The target is a DUF1905 domain-containing protein from Microbacteriaceae.

Target sequence: MTGATHTFSAALWLWDFEGGTAWVFATLPERASDAIANVPRAPKPGFGSIRVDVILGGSRWSTSIFPDSKMGRYILPIKKAVRKAEGVDVDDTVEITVTTMD

Starting antibody Fv, heavy chain (HC) and light chain (LC), each numbered sequentially: VH: DVQLQESGPGLVKPSQSLSLTCSVTGYSSTTDYLWSWIRQFPGNKLEWMGYIYEEVPIDFNPSLKSRFSITRDTSKNQFFLKLNSVTTEDTATYYCTRVELDIGGMEFWGQGTSVTVSS VL: DIQLTQTTSSLSASLGDRVTISCRASQDISNNLNWYQQKPDGTVKLLIYYASNLHSGVPSRFTASGSGRDYSLAISNLEQEDIATYFCQQDKETPSTFGGGTKLEIK

In silico complex, binder last:
């Protein structure tokens, strides 16, 4: 087993970064975030990111999730191509499955 | 091997915007890297400015947040700095860098570009 | 913000010497510390990541150690090309911060 699988619902939200780039994210719920954070891992360099395989509707891809220092939860970027393919956008609630790959 | 090269104006007037480009060559993938801007002031102090992952800015130095932006064009293998409302205190050498997430350190640096903010 | 202090801003040594450069963090950074070499022409190179790991292509005469708040970089068998300024950097917390640098000269 490469990692644990977490399925959850999340609302998509917009991070409108000053300077023109806006991105859409899903925040992993506290339970999933805590479960991922509490997996014993060898110390390694980096920013606390975790590689994941993601399923949203019919779309599947691999990316990294990043800890949000303010909330203690992970955030997952949702690419525009995925949002277009699945017909979802900001403020929609979607079911997402992540599988950790470390 | 990957190479990073900064480009942009060397002189900017106070109150204007500074725009810099980092061009990236000799690399294979756009995933699993952070891209960053670092600046070095006269007197050698280094300041980290922000990180971008793929095309998503993920972190910034709070001291710069309202003035600083970082963007990336993966199709051209370039990322960008914009710093609004500059003052003479923004005079520095600007470096672009790449970070491999598994390493955590700034593995590759550009040569640096000198920017002077002066009337 | 986490402050990094390199108490020695400048040091002189002879070819073949061993020198040690110190970096102290204002709080525990759990080995999230990197070392960089900046040559006089301004070029910057990663030497050490995660407190003690030698980056690819860096000569083995560079070593590093430390934990908690206290970290050090050692350079053995100093060579002329080691003339540079050495910076530590923490990436434990935002904002990432750098030490003030230690300039090494060969006399």
């Amino acid at each position: 087993m490469t990692g644990a699988t977490h399925t959850f619902s999340a609302a998509l939200w917009l991070w409108d970064f000053e300077g023109g780039t806006a991105w859409v994210f899903a925040t992993l719920p506290e339970r999933a975030s805590d479960a991922i954070a509490n997996v014993p891992r060898a110390p390694k360099p980096g920013f606390g990111s975790i590689r994941v395989d993601v399923i949203l509707g019919g779309s599947r891809w691999s990316t990294s999730i990043f800890p949000d220092s303010k909330m203690g939860r992970y955030i997952l970027p949702i690419k525009k191509a995925v949002r277009k393919a699945e017909g979802v956008d900001v403020d929609d609630t979607v079911e997402i499955t992540v599988t950790t790959m470390d | 091997d990957v190479q990073l090269q900064e480009s942009g104006p060397g002189l900017v007037k106070p109150s204007q915007s500074l725009s810099l480009t980092c061009s990236v060559t000799g690399y294979s993938s756009t995933t699993d890297y952070l891209w960053s801007w670092i600046r070095q002031f006269p007197g050698n102090k280094l300041e980290w400015m922000g990180y971008i992952y793929e095309e998503v800015p993920i972190d910034f130095n709070p001291s710069l947040k309202s003035r600083f932006s970082i963007t990336r064009d993966t199709s051209k293998n370039q990322f960008f700095l914009k710093l609004n409302s500059v003052t003479t205190e923004d005079t520095a050498t600007y470096y672009c860098t790449r970070v491999e997430l598994d390493i955590g350190g700034m593995e590759f640096w550009g040569q640096g570009t000198s920017v002077t903010v002066s009337s | 913000d986490i402050q990094l202090t390199q108490t020695t801003s400048s040091l002189s040594a002879s070819l073949g010497d061993r020198v040690t450069i110190s970096c102290r963090a204002s709080q525990d950074i759990s080995n999230n510390l990197n070392w960089y070499q900046q040559k006089p022409d301004g070029t910057v190179k990663l030497l050490i990541y995660y407190a003690s790991n030698l980056h690819s292509g860096v000569p083995s005469r560079f070593t590093a150690s430390g934990s908690g708040r206290d970290y050090s970089l050692a350079i053995s068998n100093l060579e002329q090309e080691d003339i540079a300024t050495y910076f530590c950097q923490q990436d434990k917390e935002t904002p990432s911060t750098f030490g003030g640098g230690t300039k090494l000269e060969i006399k």

Nobody has made or tested any binder described here; structures and binding effects alike are computed predictions.

## Candidate 1: HC E54M

Problem: Is the HC E54M variant, changed in CDR-H2, a stronger binder than the reference, which here is the starting design?

Solution: No, it is predicted to be weaker, so Glu54 stays. In the reference, HC Glu54 lightly touches target Thr63 and Lys79. The model gives no reliable placement for Met54, so its contacts can't be read. A likely reason is charge: Glu can complement the positive Lys79, whereas Met is neutral.

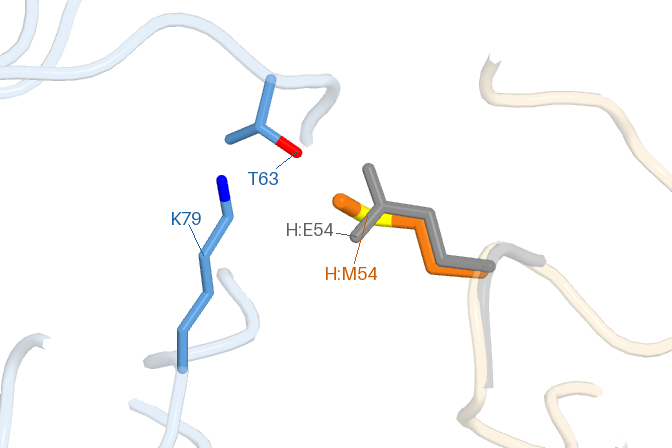
HC E54M near target Thr63 and Lys79, with the old side chain in gray, the new one in orange and the target's residues in blue. Each close-up shows one of several predicted models, with close polar atoms joined by dashes; the discussion ignores those that don't recur across predictions.

## Candidate 2: HC L101Y

Problem: Could HC L101Y, a change in CDR-H3, weaken the interaction with the target?

Solution: Yes, it likely weakens it, and the reference keeps Leu101. That leucine packs against target Phe47, one greasy side chain on another. Tyr101 has no dependable modelled position. Tyr is larger and carries a polar hydroxyl, so it may suit this spot less well than compact, nonpolar Leu.

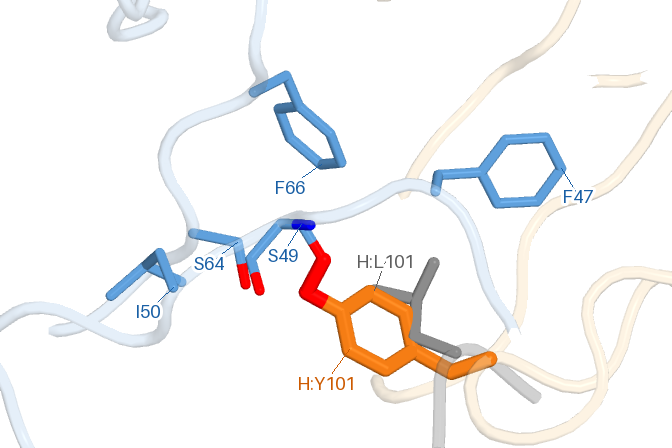
HC L101Y with target Phe47, Ser49, Ile50, Ser64 and Phe66.

## Candidate 3: HC L34Y, Y53F and P57I with LC N32V

Problem: Hypothetically, would HC L34Y (CDR-H1), HC Y53F and P57I (CDR-H2) and LC N32V (CDR-L1), made together, make this binder worse at binding the target or better?

Solution: Worse, by prediction, and none of the four is kept. In the reference, HC Leu34 packs on target Phe47 and Phe66, HC Pro57 on Phe17 and Trp23, and LC Asn32 grazes Gly46. HC Tyr53 packs on Ser64 and Phe66, and its side chain hydrogen-bonds to the backbone of Ser64. The new interface can't be modelled reliably. Phe53 lacks the hydroxyl needed for that bond, which may contribute, but the four effects can't be separated.

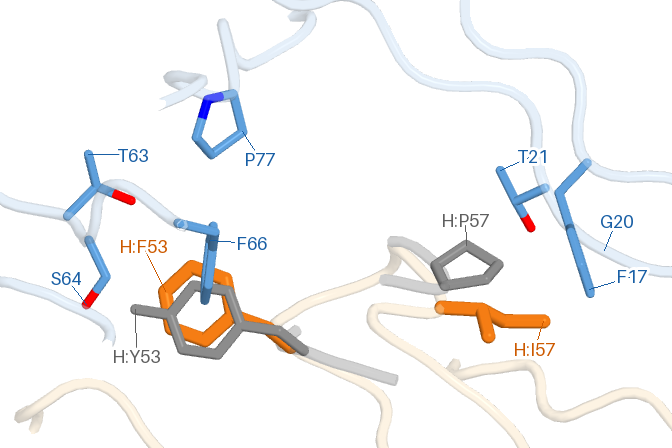
HC Y53F and P57I with target Phe17, Gly20, Thr21, Thr63, Ser64, Phe66 and Pro77.

## Candidate 4: HC V56A with LC D91Y

Problem: If we make HC V56A (CDR-H2) and LC D91Y (CDR-L3) together, do we lose affinity?

Solution: No, we are expected to gain it, and by a large margin. Both changes enter the reference. HC Ala56 still packs on target Trp23 and Pro77 but gives up Phe25. LC Asp91 only brushed Gly46 and Phe47; Tyr91 packs on both, and its side chain hydrogen-bonds to the backbone of Gly46. Elsewhere, HC Glu54 gains a hydrogen bond to Thr63 and HC Pro57 reaches Thr21, while LC Tyr50 loses Pro43. An aromatic side chain plausibly suits the Phe47 area better than a charged one, though the pair was tried only together.

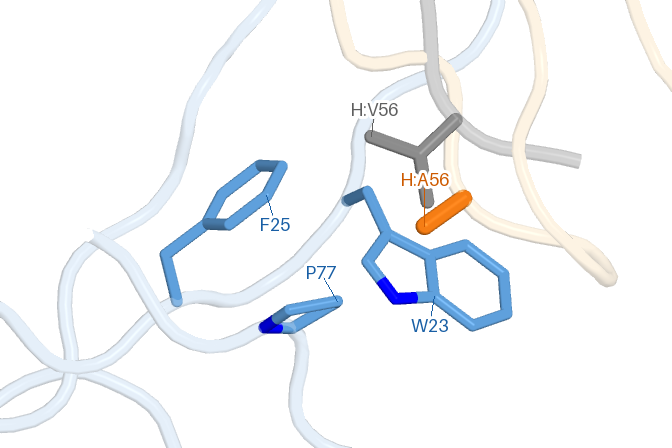
HC V56A with target Trp23, Phe25 and Pro77.

## Candidate 5: HC I58L and F60L with LC N32Y and S96T

Problem: True or false: relative to the reference, HC I58L and F60L (CDR-H2) with LC N32Y (CDR-L1) and S96T (CDR-L3) would favor binding to the target.

Solution: True, by prediction; the gain is plain, and all four changes are carried forward. HC Ile58 packed on target Phe66, and Leu58 covers Phe25 as well. HC Phe60 packed on Trp15 and Phe17; Leu60 keeps Phe17 and trades Trp15 for Thr21. LC Tyr32 makes only light contact with Lys44, Pro45 and Gly46, and LC residue 96 has no lasting contact before or after. HC Asp102 gains a backbone-to-backbone hydrogen bond with Gly46, and LC Tyr91 now bonds to the backbone of Pro45 instead of Gly46. The wider reach of Leu58 may help, but no single change can take the credit.

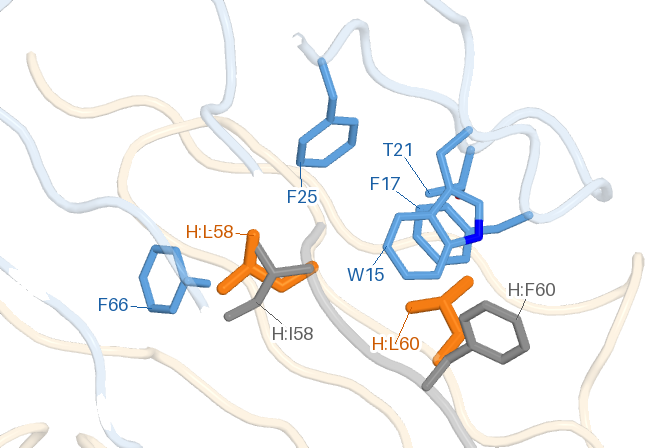
HC I58L and F60L with target Trp15, Phe17, Thr21, Phe25 and Phe66.

## Candidate 6: HC Y51D, E54P, L58Y and V99A

Problem: Could you possibly give me your verdict on HC Y51D, E54P and L58Y (CDR-H2) with HC V99A (CDR-H3): a help, a hindrance, or neither for binding the target?

Solution: A hindrance, and a large one by prediction; the reference is unchanged. In it, HC Tyr51 and Val99 both pack on target Phe47, Leu58 packs on Phe25 and Phe66, and Glu54 hydrogen-bonds to Thr63. With all four replaced, the model finds no trustworthy arrangement. Putting a charged Asp where Tyr51 met Phe47 is one likely cost, but the blame can't be divided among the changes.

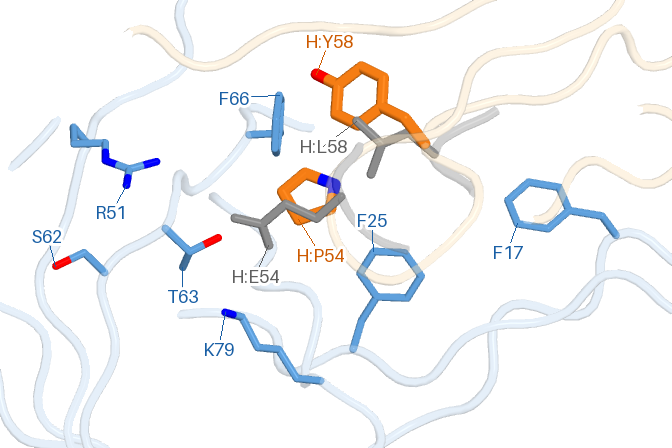
HC L58Y and E54P with target Phe17, Phe25, Arg51, Ser62, Thr63, Phe66 and Lys79.

## Candidate 7: HC E54T and I103V

Problem: Is the variant with HC E54T (CDR-H2) and I103V (CDR-H3) a stronger binder than the reference?

Solution: No, it is predicted to be far weaker, and neither change is kept. HC Glu54 loses its hydrogen bond to target Thr63, and Thr54 holds no lasting contact. HC Tyr53 picks up a bond to Thr63 but drops those to Arg51 and Ser64, and HC Asp32 loses its salt bridge with Arg51. HC residue 103 touches Pro45 and Gly46 lightly in both versions. Thr is shorter than Glu and uncharged, which may be why it can't stand in, though this pair alone doesn't prove it.

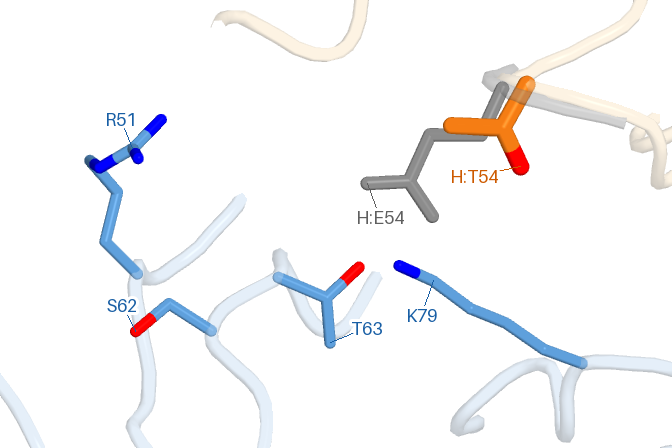
HC E54T with target Arg51, Ser62, Thr63 and Lys79.

## Candidate 8: HC A56V, E100K, L101Q and I103E

Problem: Could HC A56V (CDR-H2) with E100K, L101Q and I103E (CDR-H3) weaken the interaction with the target?

Solution: Yes, it likely weakens it greatly, so the reference stands. HC Val56 regains target Phe25 beside Trp23 and Pro77. HC Gln101 keeps the backbone pairing with Phe47 and adds hydrogen bonds to Ser49 and Ser64, but Leu101's packing on Phe47 and Phe66 is gone. HC residues 100 and 103 still make only light contact. Leu58 also loses Phe25, and Pro57 and Leu60 lose Thr21. Swapping a greasy side chain for a polar one against two phenylalanines is a plausible part of the cost; the share of each change is unknown.

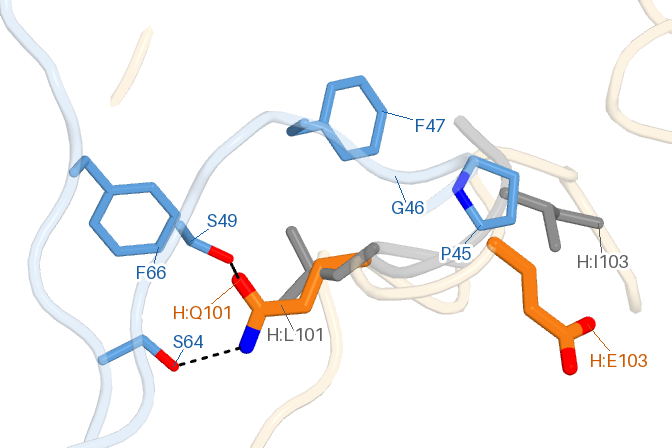
HC L101Q and I103E with target Pro45, Gly46, Phe47, Ser49, Ser64 and Phe66.

## Candidate 9: HC I103V

Problem: Hypothetically, would HC I103V in CDR-H3, on its own, make this binder worse at binding the target or better?

Solution: Neither better nor worse, by prediction, and the reference keeps Ile103. Either residue lightly touches target Pro45 and Gly46, and the two are similar, nonpolar side chains. Because this change is neutral alone, the large loss predicted for E54T with I103V points to E54T.

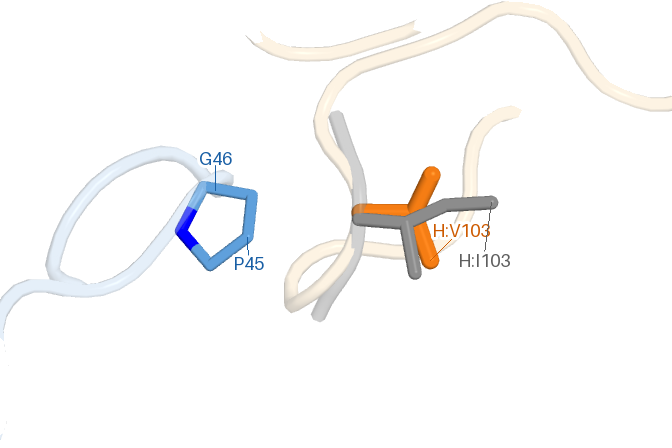
HC I103V with target Pro45 and Gly46.

## Candidate 10: HC D59G

Problem: If we make HC D59G in CDR-H2, do we lose affinity?

Solution: No, we are expected to gain it, plainly, and Gly59 joins the reference. As the only change, it earns the credit. The contacts explain little: Asp59 lightly touched target Trp15 and Phe17, and Gly59 just grazes Phe17. Removing a charge from beside aromatic residues is a reasonable guess at the cause.

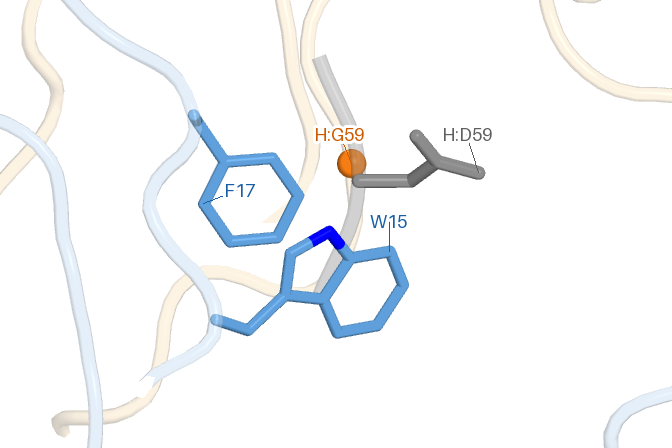
HC D59G with target Trp15 and Phe17.

## Candidate 11: HC D32G and D102S with LC Y49R and Y50K

Problem: True or false: relative to the reference, HC D32G (CDR-H1) and D102S (CDR-H3) with LC Y49R (framework) and Y50K (CDR-L2) would favor binding to the target.

Solution: False; the set is predicted to disfavor binding strongly, and nothing is kept. HC Asp32 forms a salt bridge with target Arg51 and a hydrogen bond to Ser64. HC Asp102 forms a salt bridge with Lys44 and pairs backbone to backbone with Gly46. LC Tyr49 and Tyr50 pack on Pro45. No new contacts can be read with confidence. Removing two acids that face basic residues probably hurts, but the light-chain changes came along too.

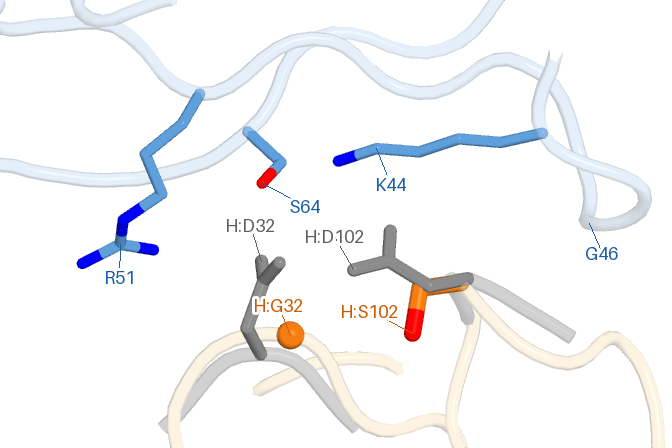
HC D102S and D32G with target Lys44, Gly46, Arg51 and Ser64.

## Candidate 12: HC D32W, A56Y, L58W and I103Y

Problem: Could you possibly give me your verdict on HC D32W (CDR-H1), A56Y and L58W (CDR-H2) and I103Y (CDR-H3): a help, a hindrance, or neither for binding the target?

Solution: A hindrance, by prediction, and the reference stays as it was. HC Trp32 packs on target Arg51 and Met101 but loses the salt bridge and the bond to Ser64. Tyr56 keeps Trp23 but not Pro77, Trp58 swaps Phe25 for Phe47 while holding Phe66, and Tyr103 now packs on Pro45. HC Tyr53 gives up its bond to Arg51 for one to Thr63. Extra aromatic bulk does bring new contacts, yet it may not make up for the lost charge pairing.

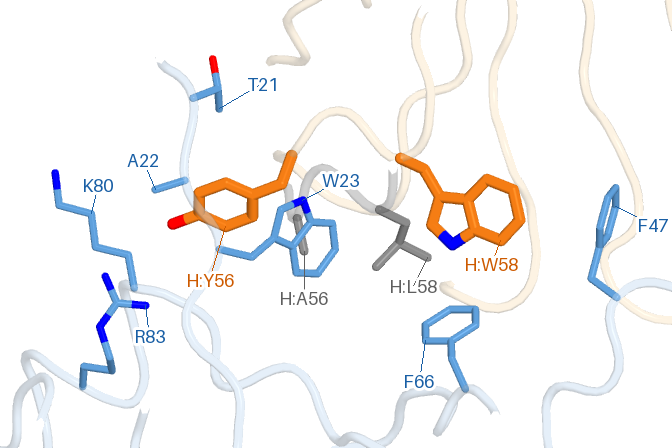
HC A56Y and L58W with target Thr21, Ala22, Trp23, Phe47, Phe66, Lys80 and Arg83.

## Candidate 13: HC G59R

Problem: Is the HC G59R variant, changed in CDR-H2, a stronger binder than the reference?

Solution: No, it is predicted to be far weaker, and Gly59 remains. The Arg59 side chain gains a hydrogen bond to the backbone of target Pro67, and LC Tyr91 packs on Pro45. Against that, HC Leu101 loses its backbone pairing with Phe47, and HC Asp102 loses its packing and salt bridge with Lys44. A large, charged residue seems to suit this spot poorly, even when it finds a bond of its own.

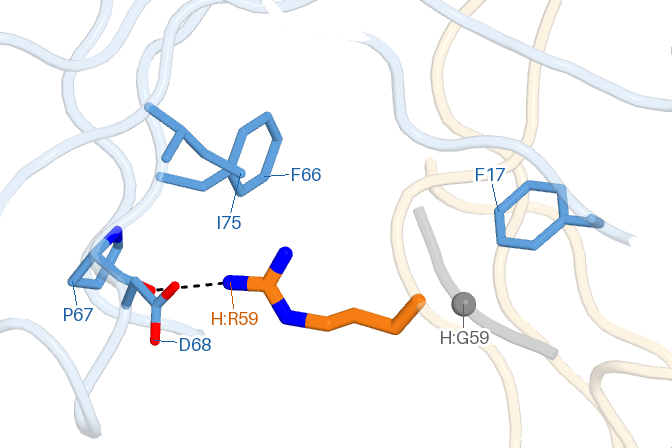
HC G59R with target Phe17, Phe66, Pro67, Asp68 and Ile75.

## Candidate 14: HC L58Q

Problem: Could HC L58Q, a change in CDR-H2, weaken the interaction with the target?

Solution: Yes, it likely weakens it greatly, and Leu58 stays. Gln58 still packs on target Phe66 but loses Phe25. HC Leu34 gains Phe66 and Leu60 gains Trp15, while Tyr53 loses its bond to the backbone of Ser64 and Pro57 loses Thr21. This is a single change, so the loss belongs to it. The likely reason is polarity: an amide is a poor partner for phenylalanine rings.

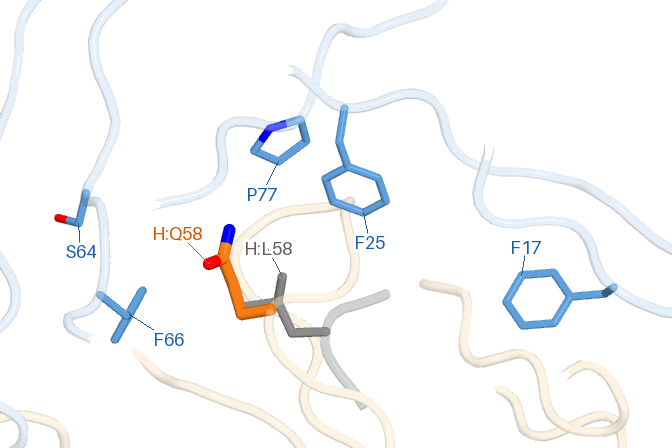
HC L58Q with target Phe17, Phe25, Ser64, Phe66 and Pro77.

## Candidate 15: HC Y53V and G59D

Problem: Hypothetically, would HC Y53V with G59D, both in CDR-H2, make this binder worse at binding the target or better?

Solution: Worse, by a large margin in the prediction, so neither is kept. In the reference, HC Tyr53 hydrogen-bonds to target Arg51 and Ser64 and packs on Ser64 and Phe66. Val53 can't be placed with confidence; it has neither a hydroxyl nor a ring to replace those contacts. G59D merely restores the starting Asp, whose removal gave a plain gain, so the larger drop here hints that Y53V adds a cost of its own.

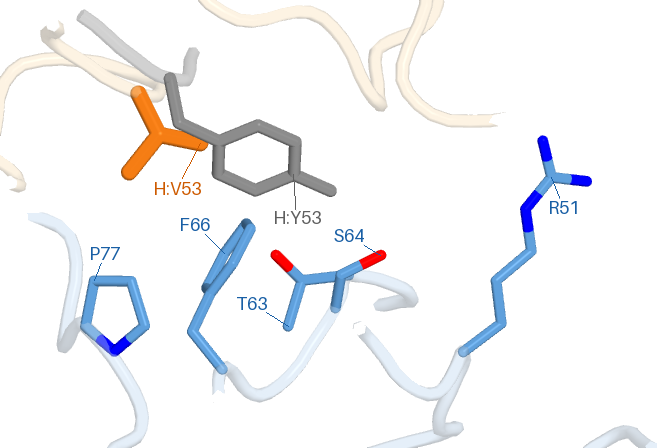
HC Y53V with target Arg51, Thr63, Ser64, Phe66 and Pro77.

## Candidate 16: HC L60F and I103G with LC Y91D and K92L

Problem: If we make HC L60F (CDR-H2) and I103G (CDR-H3) with LC Y91D and K92L (CDR-L3), do we lose affinity?

Solution: Yes, affinity is expected to fall far, and the reference is kept. HC Phe60 regains target Trp15 and holds Phe17 but loses Thr21. LC Asp91 has no lasting contact, where Tyr91 packed on Phe47 and bonded to the backbone of Pro45. HC Gly103 barely meets Pro45, and LC residue 92 makes no lasting contact either way. HC Asp102 also loses its backbone bond with Gly46. Losing the tyrosine's contacts is a plausible cause, but the four changes aren't separated.

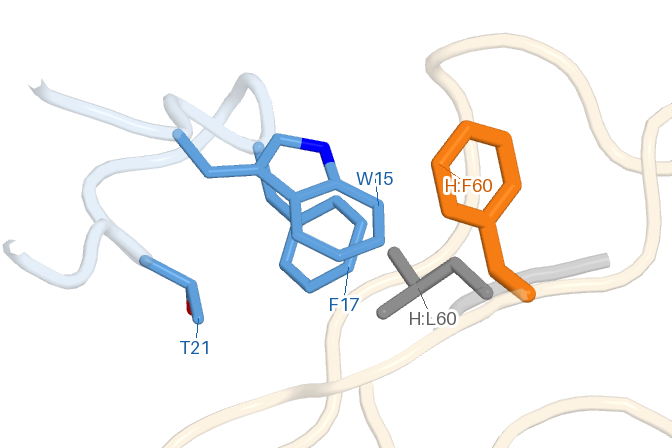
HC L60F with target Trp15, Phe17 and Thr21.

## The best design

The overall best is the reference set by candidate 10, predicted to bind far better than the start. It carries HC V56A, I58L, D59G and F60L with LC N32Y, D91Y and S96T.

Final sequence: VH: DVQLQESGPGLVKPSQSLSLTCSVTGYSSTTDYLWSWIRQFPGNKLEWMGYIYEEAPLGLNPSLKSRFSITRDTSKNQFFLKLNSVTTEDTATYYCTRVELDIGGMEFWGQGTSVTVSS VL: DIQLTQTTSSLSASLGDRVTISCRASQDISNYLNWYQQKPDGTVKLLIYYASNLHSGVPSRFTASGSGRDYSLAISNLEQEDIATYFCQQYKETPTTFGGGTKLEIK

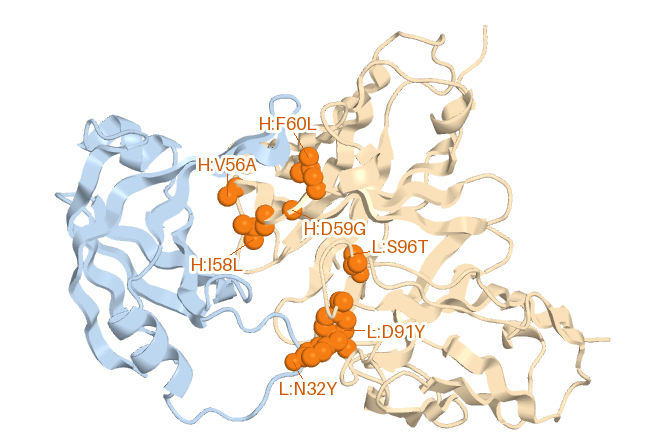
The whole final complex, with the target in pale blue, the binder in pale orange and the side chains that differ from the start as orange spheres.

## What this target wants from a binder

The predictions favor a greasy surface edged with a few well-placed polar and acidic groups. At HC 58, they favor Leu against target Phe25 and Phe66; Gln alone is costly. At HC 101, Leu suits Phe47 and Phe66, since Tyr alone is weaker and Gln fell within a losing group. HC 54 wants Glu, near Thr63 and Lys79: Met alone loses, and Thr very probably does.

HC 59 wants to stay small and uncharged: Gly beats Asp, and Arg is far worse. HC 103 tolerates Ile or Val equally.

Other lessons are less certain because changes came together. Acids at HC 32 and 102 appear useful opposite Arg51 and Lys44. Tyr at HC 53 probably matters for its bonds to Arg51 and Ser64. Tyr at LC 91, Ala at HC 56 and Leu at HC 60 all belong to winning combinations, and groups that replaced them lost. What the predictions advise against is polar or charged side chains facing the phenylalanines, and bulk or charge at HC 59.